Mutating a minibinder against DndE

The target was the bacterial DNA sulfur modification protein DndE.

Target sequence: MEFKRIKLSPESTNKLRTFKARTGLTPNISCRLALALSINEQNKLSLELYSDDTGQEINCYTFLGDQELMLLSLYTQWCYENNVAKKNYYEYLLAHINRGVEMLTNRVKGLDGLLELLKNN

Starting minibinder: MSEVDEIVEFFLSMDEEDQEEAFYAIMEEFGKSKKDEFALEFFRKLFANPKYRKKLIDFFIKFILRKNI

Predicted structure:
């Protein structure tokens, strides 16, 4: 993957800000969780619902961080299984993160929610 | 069978508690490397199976939360 930045939806941007205030997790860390949750979701990923990229920008290198090999392996395997051409990798990655932020922030409202996520995994 | 295939089979033969601890060790050792062919192939082989992918995602979520909470 050759893009350096990911521009999130305004909704994801706002949710991540609130989520940091409630949990202490930075947007970069939260987006790693979001990607994993969205890849694990059985429902088809809707680009119509999740492709908005008019919000805040995150640095792709910092988002991937120390888990780059694992996260890229996970995402590119999903792309292969879903017949996503390389020219569309940015759009689908963005959509996964937006959907995953929605999933994460709906499941976890604060520290108690984070502890439940640990327990139920 | 390749060396990675043997390691994958060994990993899958472990009980879940041992798998989780082995996964944490793998993440700590290989999370700092950006070009480890062994780690890349290991993750690809496990992620290709939806059941193992789900298990590794669950371990990853726990790993990230434990490091950052």
């Amino acid at each position: 993957m050759e893009f350096k930045r990911i521009k999130l939806s305004p909704e994801s941007t706002n949710k991540l800000r609130t989520f940091k205030a409630r949990t202490g997790l930075t947007p970069n860390i939260s987006c790693r969780l979001a990607l994993a949750l969205s890849i694990n979701e059985q429902n088809k990923l809707s680009l119509e619902l999740y492709s908005d990229d008019t919000g805040q920008e995150i640095n792709c290198y910092t988002f991937l961080g120390d888990q780059e090999l694992m996260l890229l392996s996970l995402y590119t395997q999903w792309c292969y299984e879903n017949n996503v051409a390389k020219k569309n990798y940015y759009e689908y990655l963005l959509a996964h993160i937006n959907r995953g932020v929605e999933m994460l922030t709906n499941r976890v409202k604060g520290l108690d929610g984070l502890l439940e996520l640990l327990k139920n995994n | 069978m390749s060396e990675v295939d043997e390691i994958v089979e060994f990993f899958l033969s472990m009980d879940e508690e041992d798998q989780e601890e082995a996964f944490y060790a793998i993440m700590e050792e290989f999370g700092k490397s950006k070009k480890d062919e062994f780690a890349l192939e290991f993750f690809r082989k496990l992620f290709a199976n939806p059941k193992y992918r789900k298990k590794l995602i669950d371990f990853f979520i726990k790993f990230i939360l434990r490091k950052n909470i």

All structures and effects on binding described here were computed, not measured.

The first mutant, L40Q+R44M, was predicted to stabilize the complex. In the binder's third helix, Leu40 had only grazed target Ser73, and Arg44 had only grazed target Gln77. The new Gln40 rested against target Leu69, while Met44 lay across target Ser73, Thr76, Gln77 and Tyr80. A flexible, uncharged methionine plausibly suited this partly polar, partly aromatic surface better than arginine, although the two mutations were not tested separately. Both were carried forward in what became the best design so far.

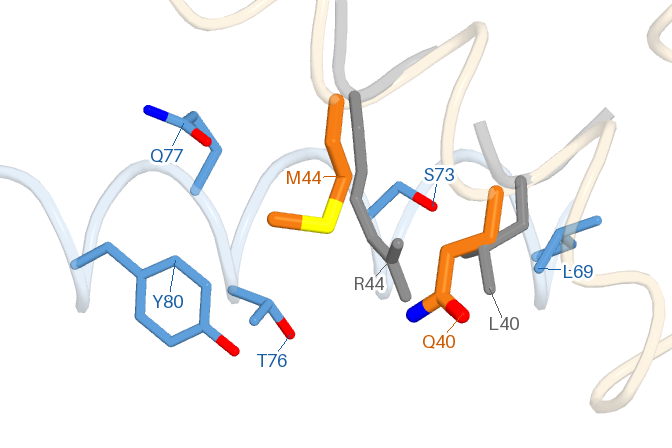
R44M and L40Q beside target Leu69, Ser73, Thr76, Gln77 and Tyr80, with old side chains in gray, new ones in orange and target residues in blue. Each close-up shows one of several predicted models, with close polar atoms joined by dashes; only those that persist from model to model count as bonds in the text.

With E16V+F43L, predicted binding was reduced. Position 16, in the binder's second helix, had no lasting contact with the target as either glutamate or valine. In the third helix, Phe43 had touched target Leu69, Met70 and Ser73, and the smaller leucine no longer reached Leu69. Backbone hydrogen bonds from binder Gly31 to target Glu68 and Leu69 also disappeared. Loss of the ring was a reasonable suspect, but an effect of Val16 could not be excluded. Neither mutation was kept.

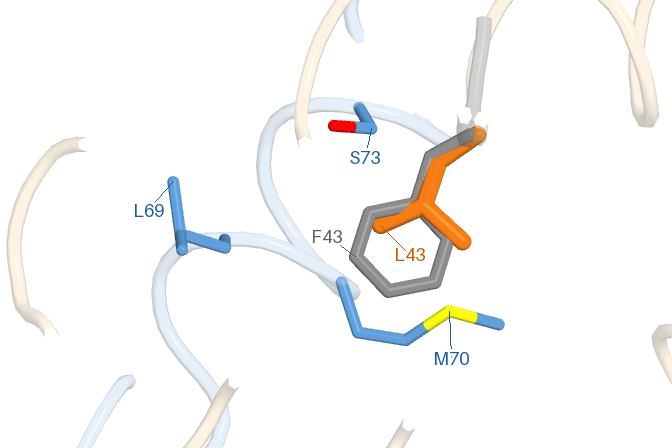
F43L with target Leu69, Met70 and Ser73.

A48V left predicted binding essentially unchanged. Alanine and valine at this third-helix position both touched target Gln77, so the extra methyl groups found no new partner. The binder retained Ala48.

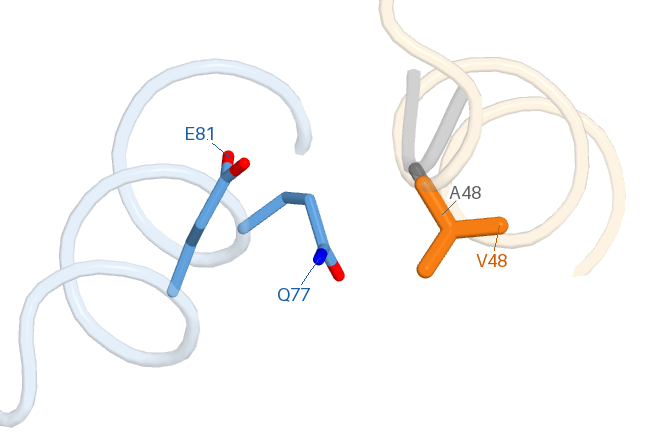
A48V with target Gln77 and Glu81.

The mutation D58W was computed to be neutral. Asp58, in the binder's fourth helix, had scarcely reached target Asn121, whereas tryptophan lay against that residue and the hydrophobic target side chains Leu37 and Leu117. Such contacts suit a large indole ring, yet they brought no net advantage, and the mutation was set aside.

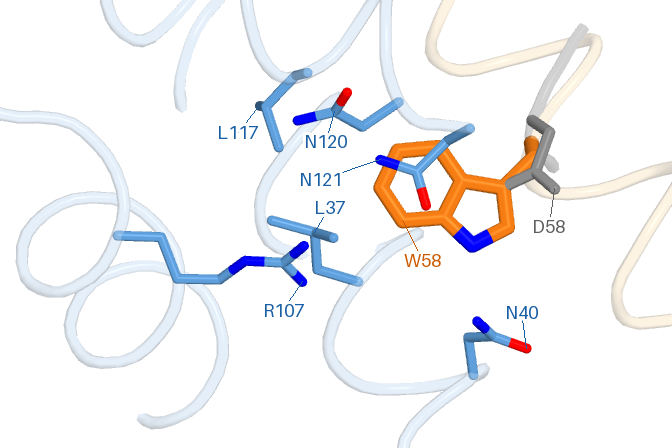
D58W with target residues including Leu37, Leu117 and Asn121.

Predicted binding was also about the same with I61L. In the fourth helix, binder Ile61 had sat against target Leu33 and Leu117, and leucine held on to Leu33 alone. This greasy site apparently tolerated a differently branched side chain of equal size. Ile61 stayed in place.

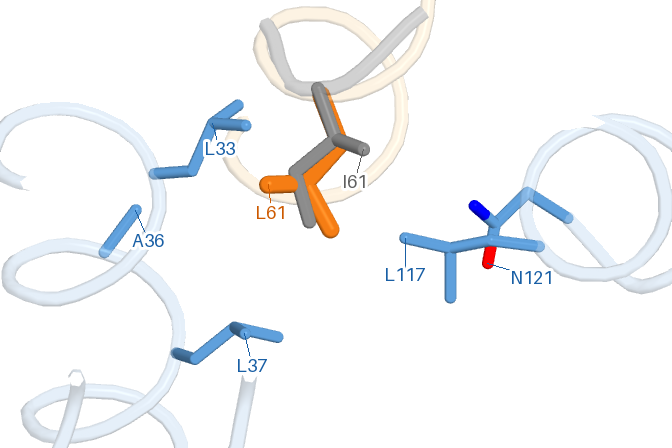
I61L among target Leu33, Ala36, Leu37 and Leu117.

I64N made little difference to the predicted stability of the complex. Ile64, one helical turn farther along the binder, had contacted target Leu33 and Gln67. Asparagine still touched Leu33 and formed a hydrogen bond with Gln67, which may have compensated for the lost hydrophobic surface. The mutation was not adopted.

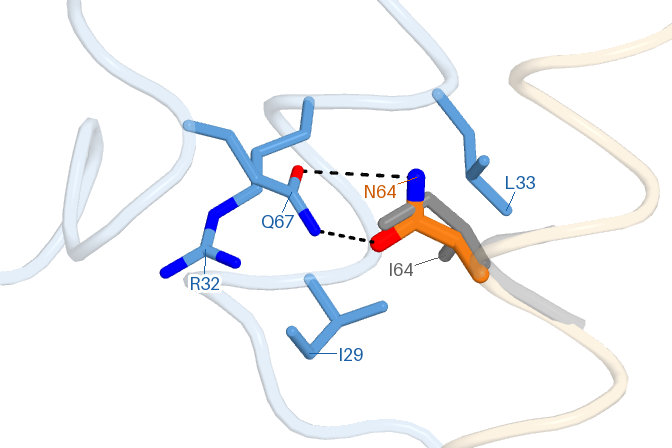
I64N with target Ile29, Arg32, Leu33 and Gln67.

The F47L mutant was computed to bind about as well as the best design so far. Leucine met the same target residues as the third-helix phenylalanine had: Met70, Ser73, Leu74 and Gln77. An aliphatic side chain thus seemed adequate in this background, but with no gain, Phe47 was retained.

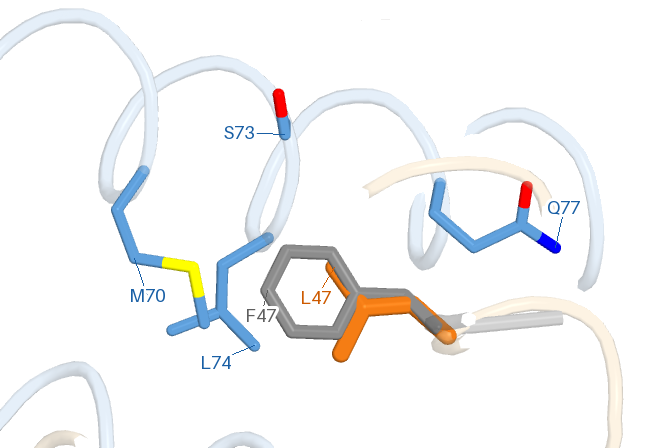
F47L with target Met70, Ser73, Leu74 and Gln77.

F23L+I61P was predicted to destabilize the complex severely. Phe23, in the binder's second helix, had touched target Met70, and leucine lost that contact. Pro61 remained against target Leu33 and Leu117, as isoleucine had been. Proline, however, lacks the amide hydrogen needed for helical hydrogen bonding, and it may have strained the fourth helix. The damage could not be divided between the mutations, and both were discarded.

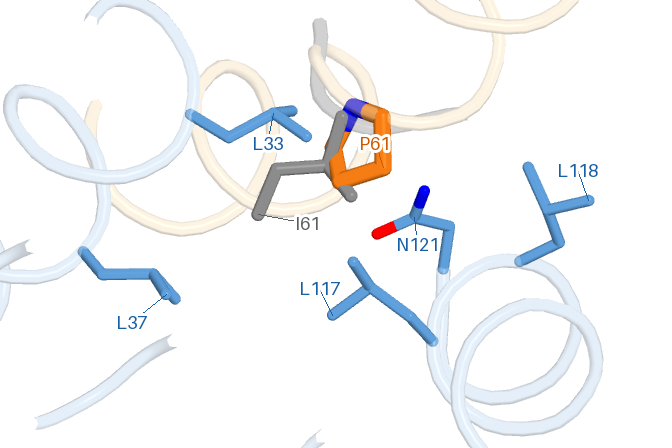
I61P with target residues including Leu33, Leu37 and Leu117.

D36R was computed to be unfavorable. Asp36, in the loop before the binder's third helix, had only brushed target Leu69, while arginine made fuller contact with it. The added contact did not account for the result. Aspartate often stabilizes turns and the starts of helices, so it may have served the binder's own structure, and it was kept.

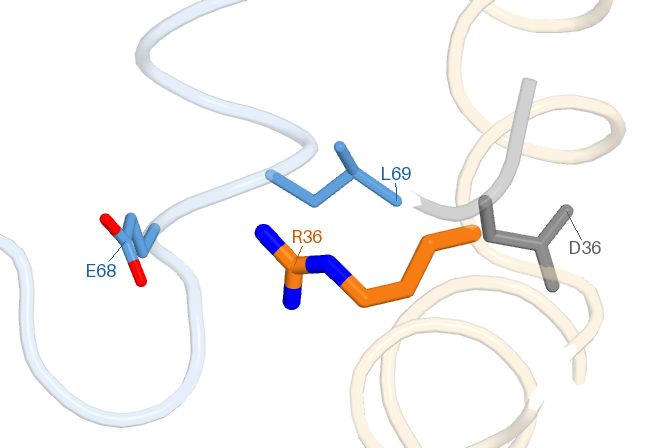
D36R near target Glu68 and Leu69.

Predicted binding fell sharply with F43I. Like leucine before it, isoleucine preserved the contacts with target Met70 and Ser73 but lost Leu69. This time the mutation stood alone, which strengthened the inference that binder position 43 needed a broad aromatic ring. Branching close to the backbone may also have fitted poorly in the helix. The mutant was dropped.

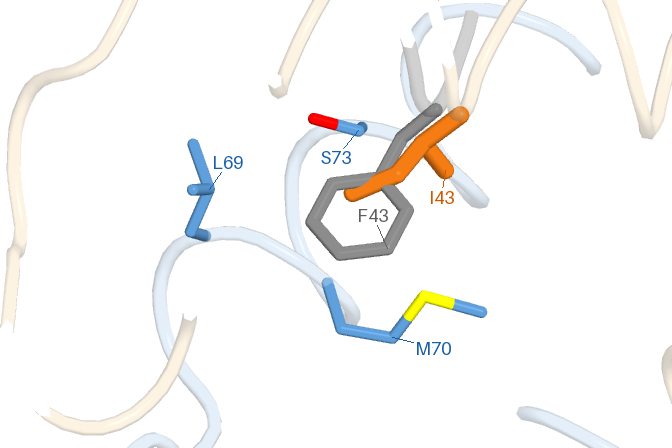
F43I with target Leu69, Met70 and Ser73.

K34Y had no appreciable effect on predicted binding. The binder's loop residue Lys34 had formed a salt bridge with target Glu68. Tyrosine gave up the charge pairing but lay against target Glu68 and Leu72, apparently an even exchange. Lysine remained at this position.

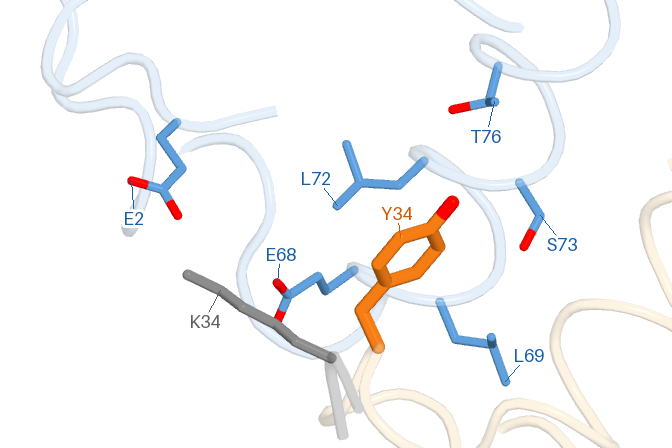
K34Y with target residues including Glu68, Leu69 and Leu72.

The double mutant D36T+N68S was predicted to destabilize the complex. Threonine in the binder's loop skimmed target Leu69 much as aspartate had. In the fourth helix, binder Asn68 had rested on target Ile29, whereas the shorter serine made only glancing contact with Ile29 and Leu25. Either this looser fit or the removal of Asp36 could have been responsible, and neither mutation was carried forward.

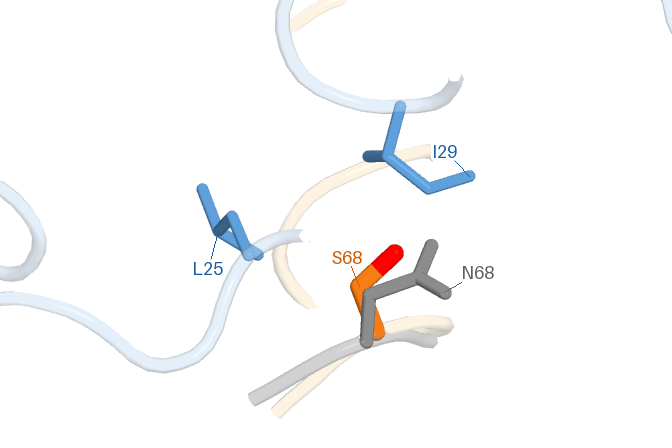
N68S near target Leu25 and Ile29.

For F47Y, predicted binding was little changed. Binder Tyr47 kept target Leu74 and Gln77, gave up Met70 and Ser73, and gained Ile39 and Trp78, along with a hydrogen bond to the Ile39 backbone. The ring seemed to have traded one set of neighbors for a comparable set, and the mutation was not kept.

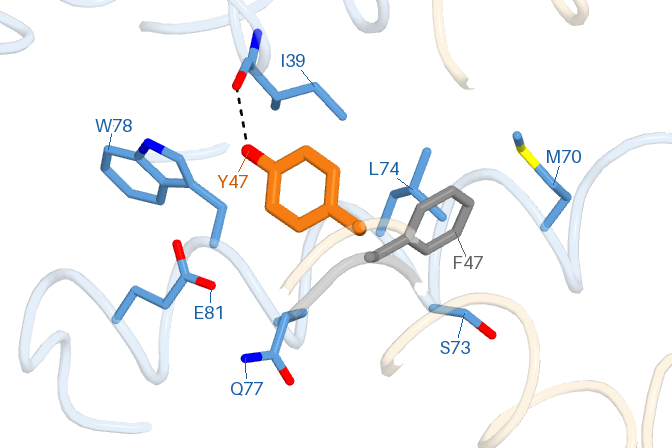
F47Y with target residues including Ile39, Leu74, Gln77 and Trp78.

F43Y was computed to be favorable. Binder Tyr43 retained the phenylalanine's contacts with target Leu69, Met70 and Ser73, consistent with a preference for an aromatic ring. Elsewhere, binder Lys34 gained a hydrogen bond to the backbone of target Gly65. No hydrogen bond from the new hydroxyl to the target appeared, so the contacts did not fully explain the gain. The backbone hydrogen bonds of binder Gly31 were lost here, as in many neutral and unfavorable mutants, which made them a poor guide to outcome. F43Y joined L40Q+R44M in the best design so far.

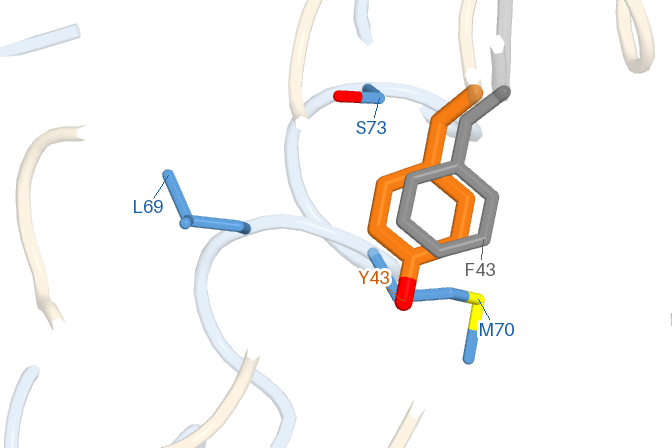
F43Y with target Leu69, Met70 and Ser73.

Adding K34R+A48F left predicted binding about where it was. Binder Arg34 preserved the salt bridge with target Glu68 and the hydrogen bond to the Gly65 backbone, and its guanidinium-tipped side chain also reached the backbone of target Tyr61. Binder Phe48 leaned on target Gln77, which alanine had scarcely reached in this background. The richer contacts brought no net benefit, and both mutations were set aside.

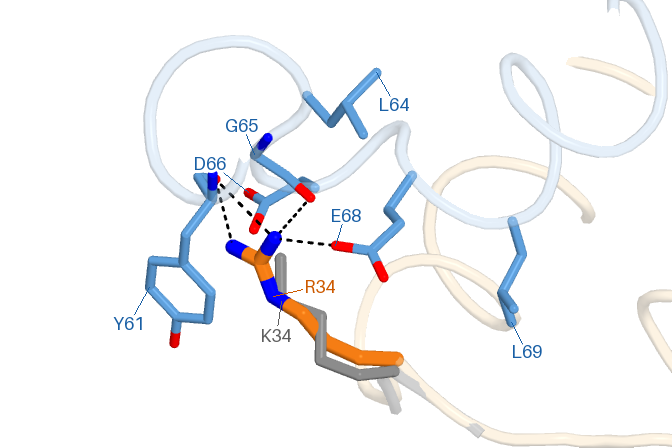
K34R with target residues including Tyr61, Gly65 and Glu68.

F47L, now made in the binder carrying Tyr43, was computed to be unfavorable. Leucine again matched phenylalanine in touching target Met70, Ser73, Leu74 and Gln77, but binder Lys34 lost its hold on target Gly65 and Glu68. The smaller side chain may have shifted how the binder sat, though the local contacts offered no explanation. A mutation that had been neutral in one background thus carried a predicted cost in another, and Phe47 was kept.

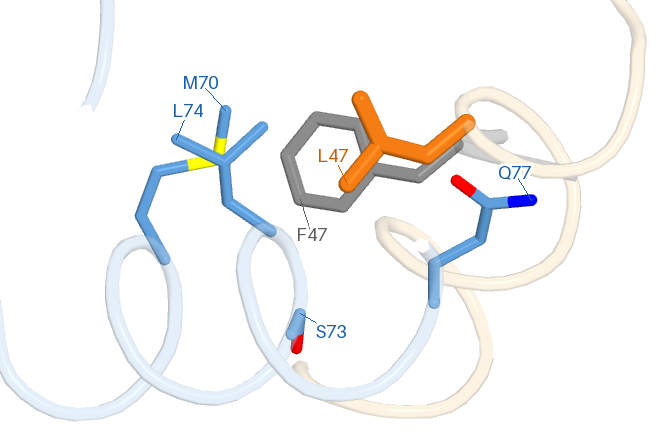
F47L in the Tyr43 background, with target Met70, Ser73, Leu74 and Gln77.

The best design overall was L40Q+R44M+F43Y. Its predicted binding was much improved over that of the starting minibinder, and its interface was modelled with confidence.

Final sequence: MSEVDEIVEFFLSMDEEDQEEAFYAIMEEFGKSKKDEFAQEFYMKLFANPKYRKKLIDFFIKFILRKNI

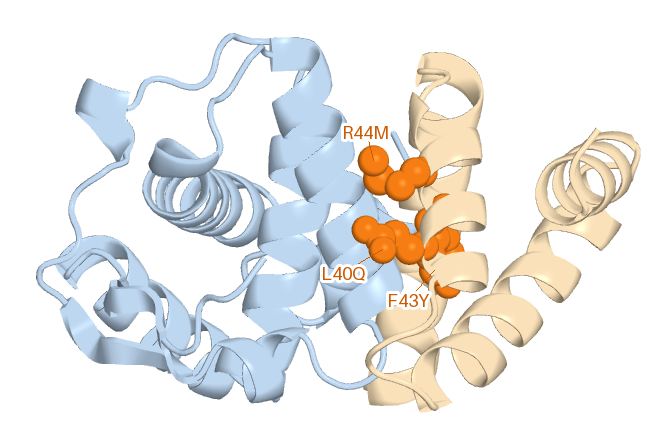
The final complex, with the target in pale blue, the binder in pale orange and the side chains changed by L40Q+R44M+F43Y as orange spheres.

Taken together, the predictions favored a binder that covered DndE with two largely hydrophobic helical faces. On the third helix, they favored an aromatic residue at position 43, preferably tyrosine, over target Leu69, Met70 and Ser73, and phenylalanine at 47 against target Met70 and Leu74. Met44, extending to target Thr76 and Tyr80, was favored in combination with Gln40. On the fourth helix, binder Ile57, Phe60, Ile61, Ile64, Leu65 and the adjoining Ile69 supplied nonpolar surface for target Leu33, Ala36, Leu37, Leu71, Leu74, Leu114, Leu117 and Leu118. Of these binder positions, only 61 and 64 were varied, and they tolerated leucine and asparagine, respectively. Binder Lys34 and Arg53 paired with target Glu68 and Glu81, although tyrosine served about as well at 34.

The predictions argued against leucine or isoleucine at binder position 43, leucine at 47 alongside Tyr43, and replacement of Asp36. Proline at 61, leucine at 23 and serine at 68 were also suspect, though each was tested only with a second mutation. Extra bulk at 48 or 58 offered no predicted advantage, even when it added contacts with the target.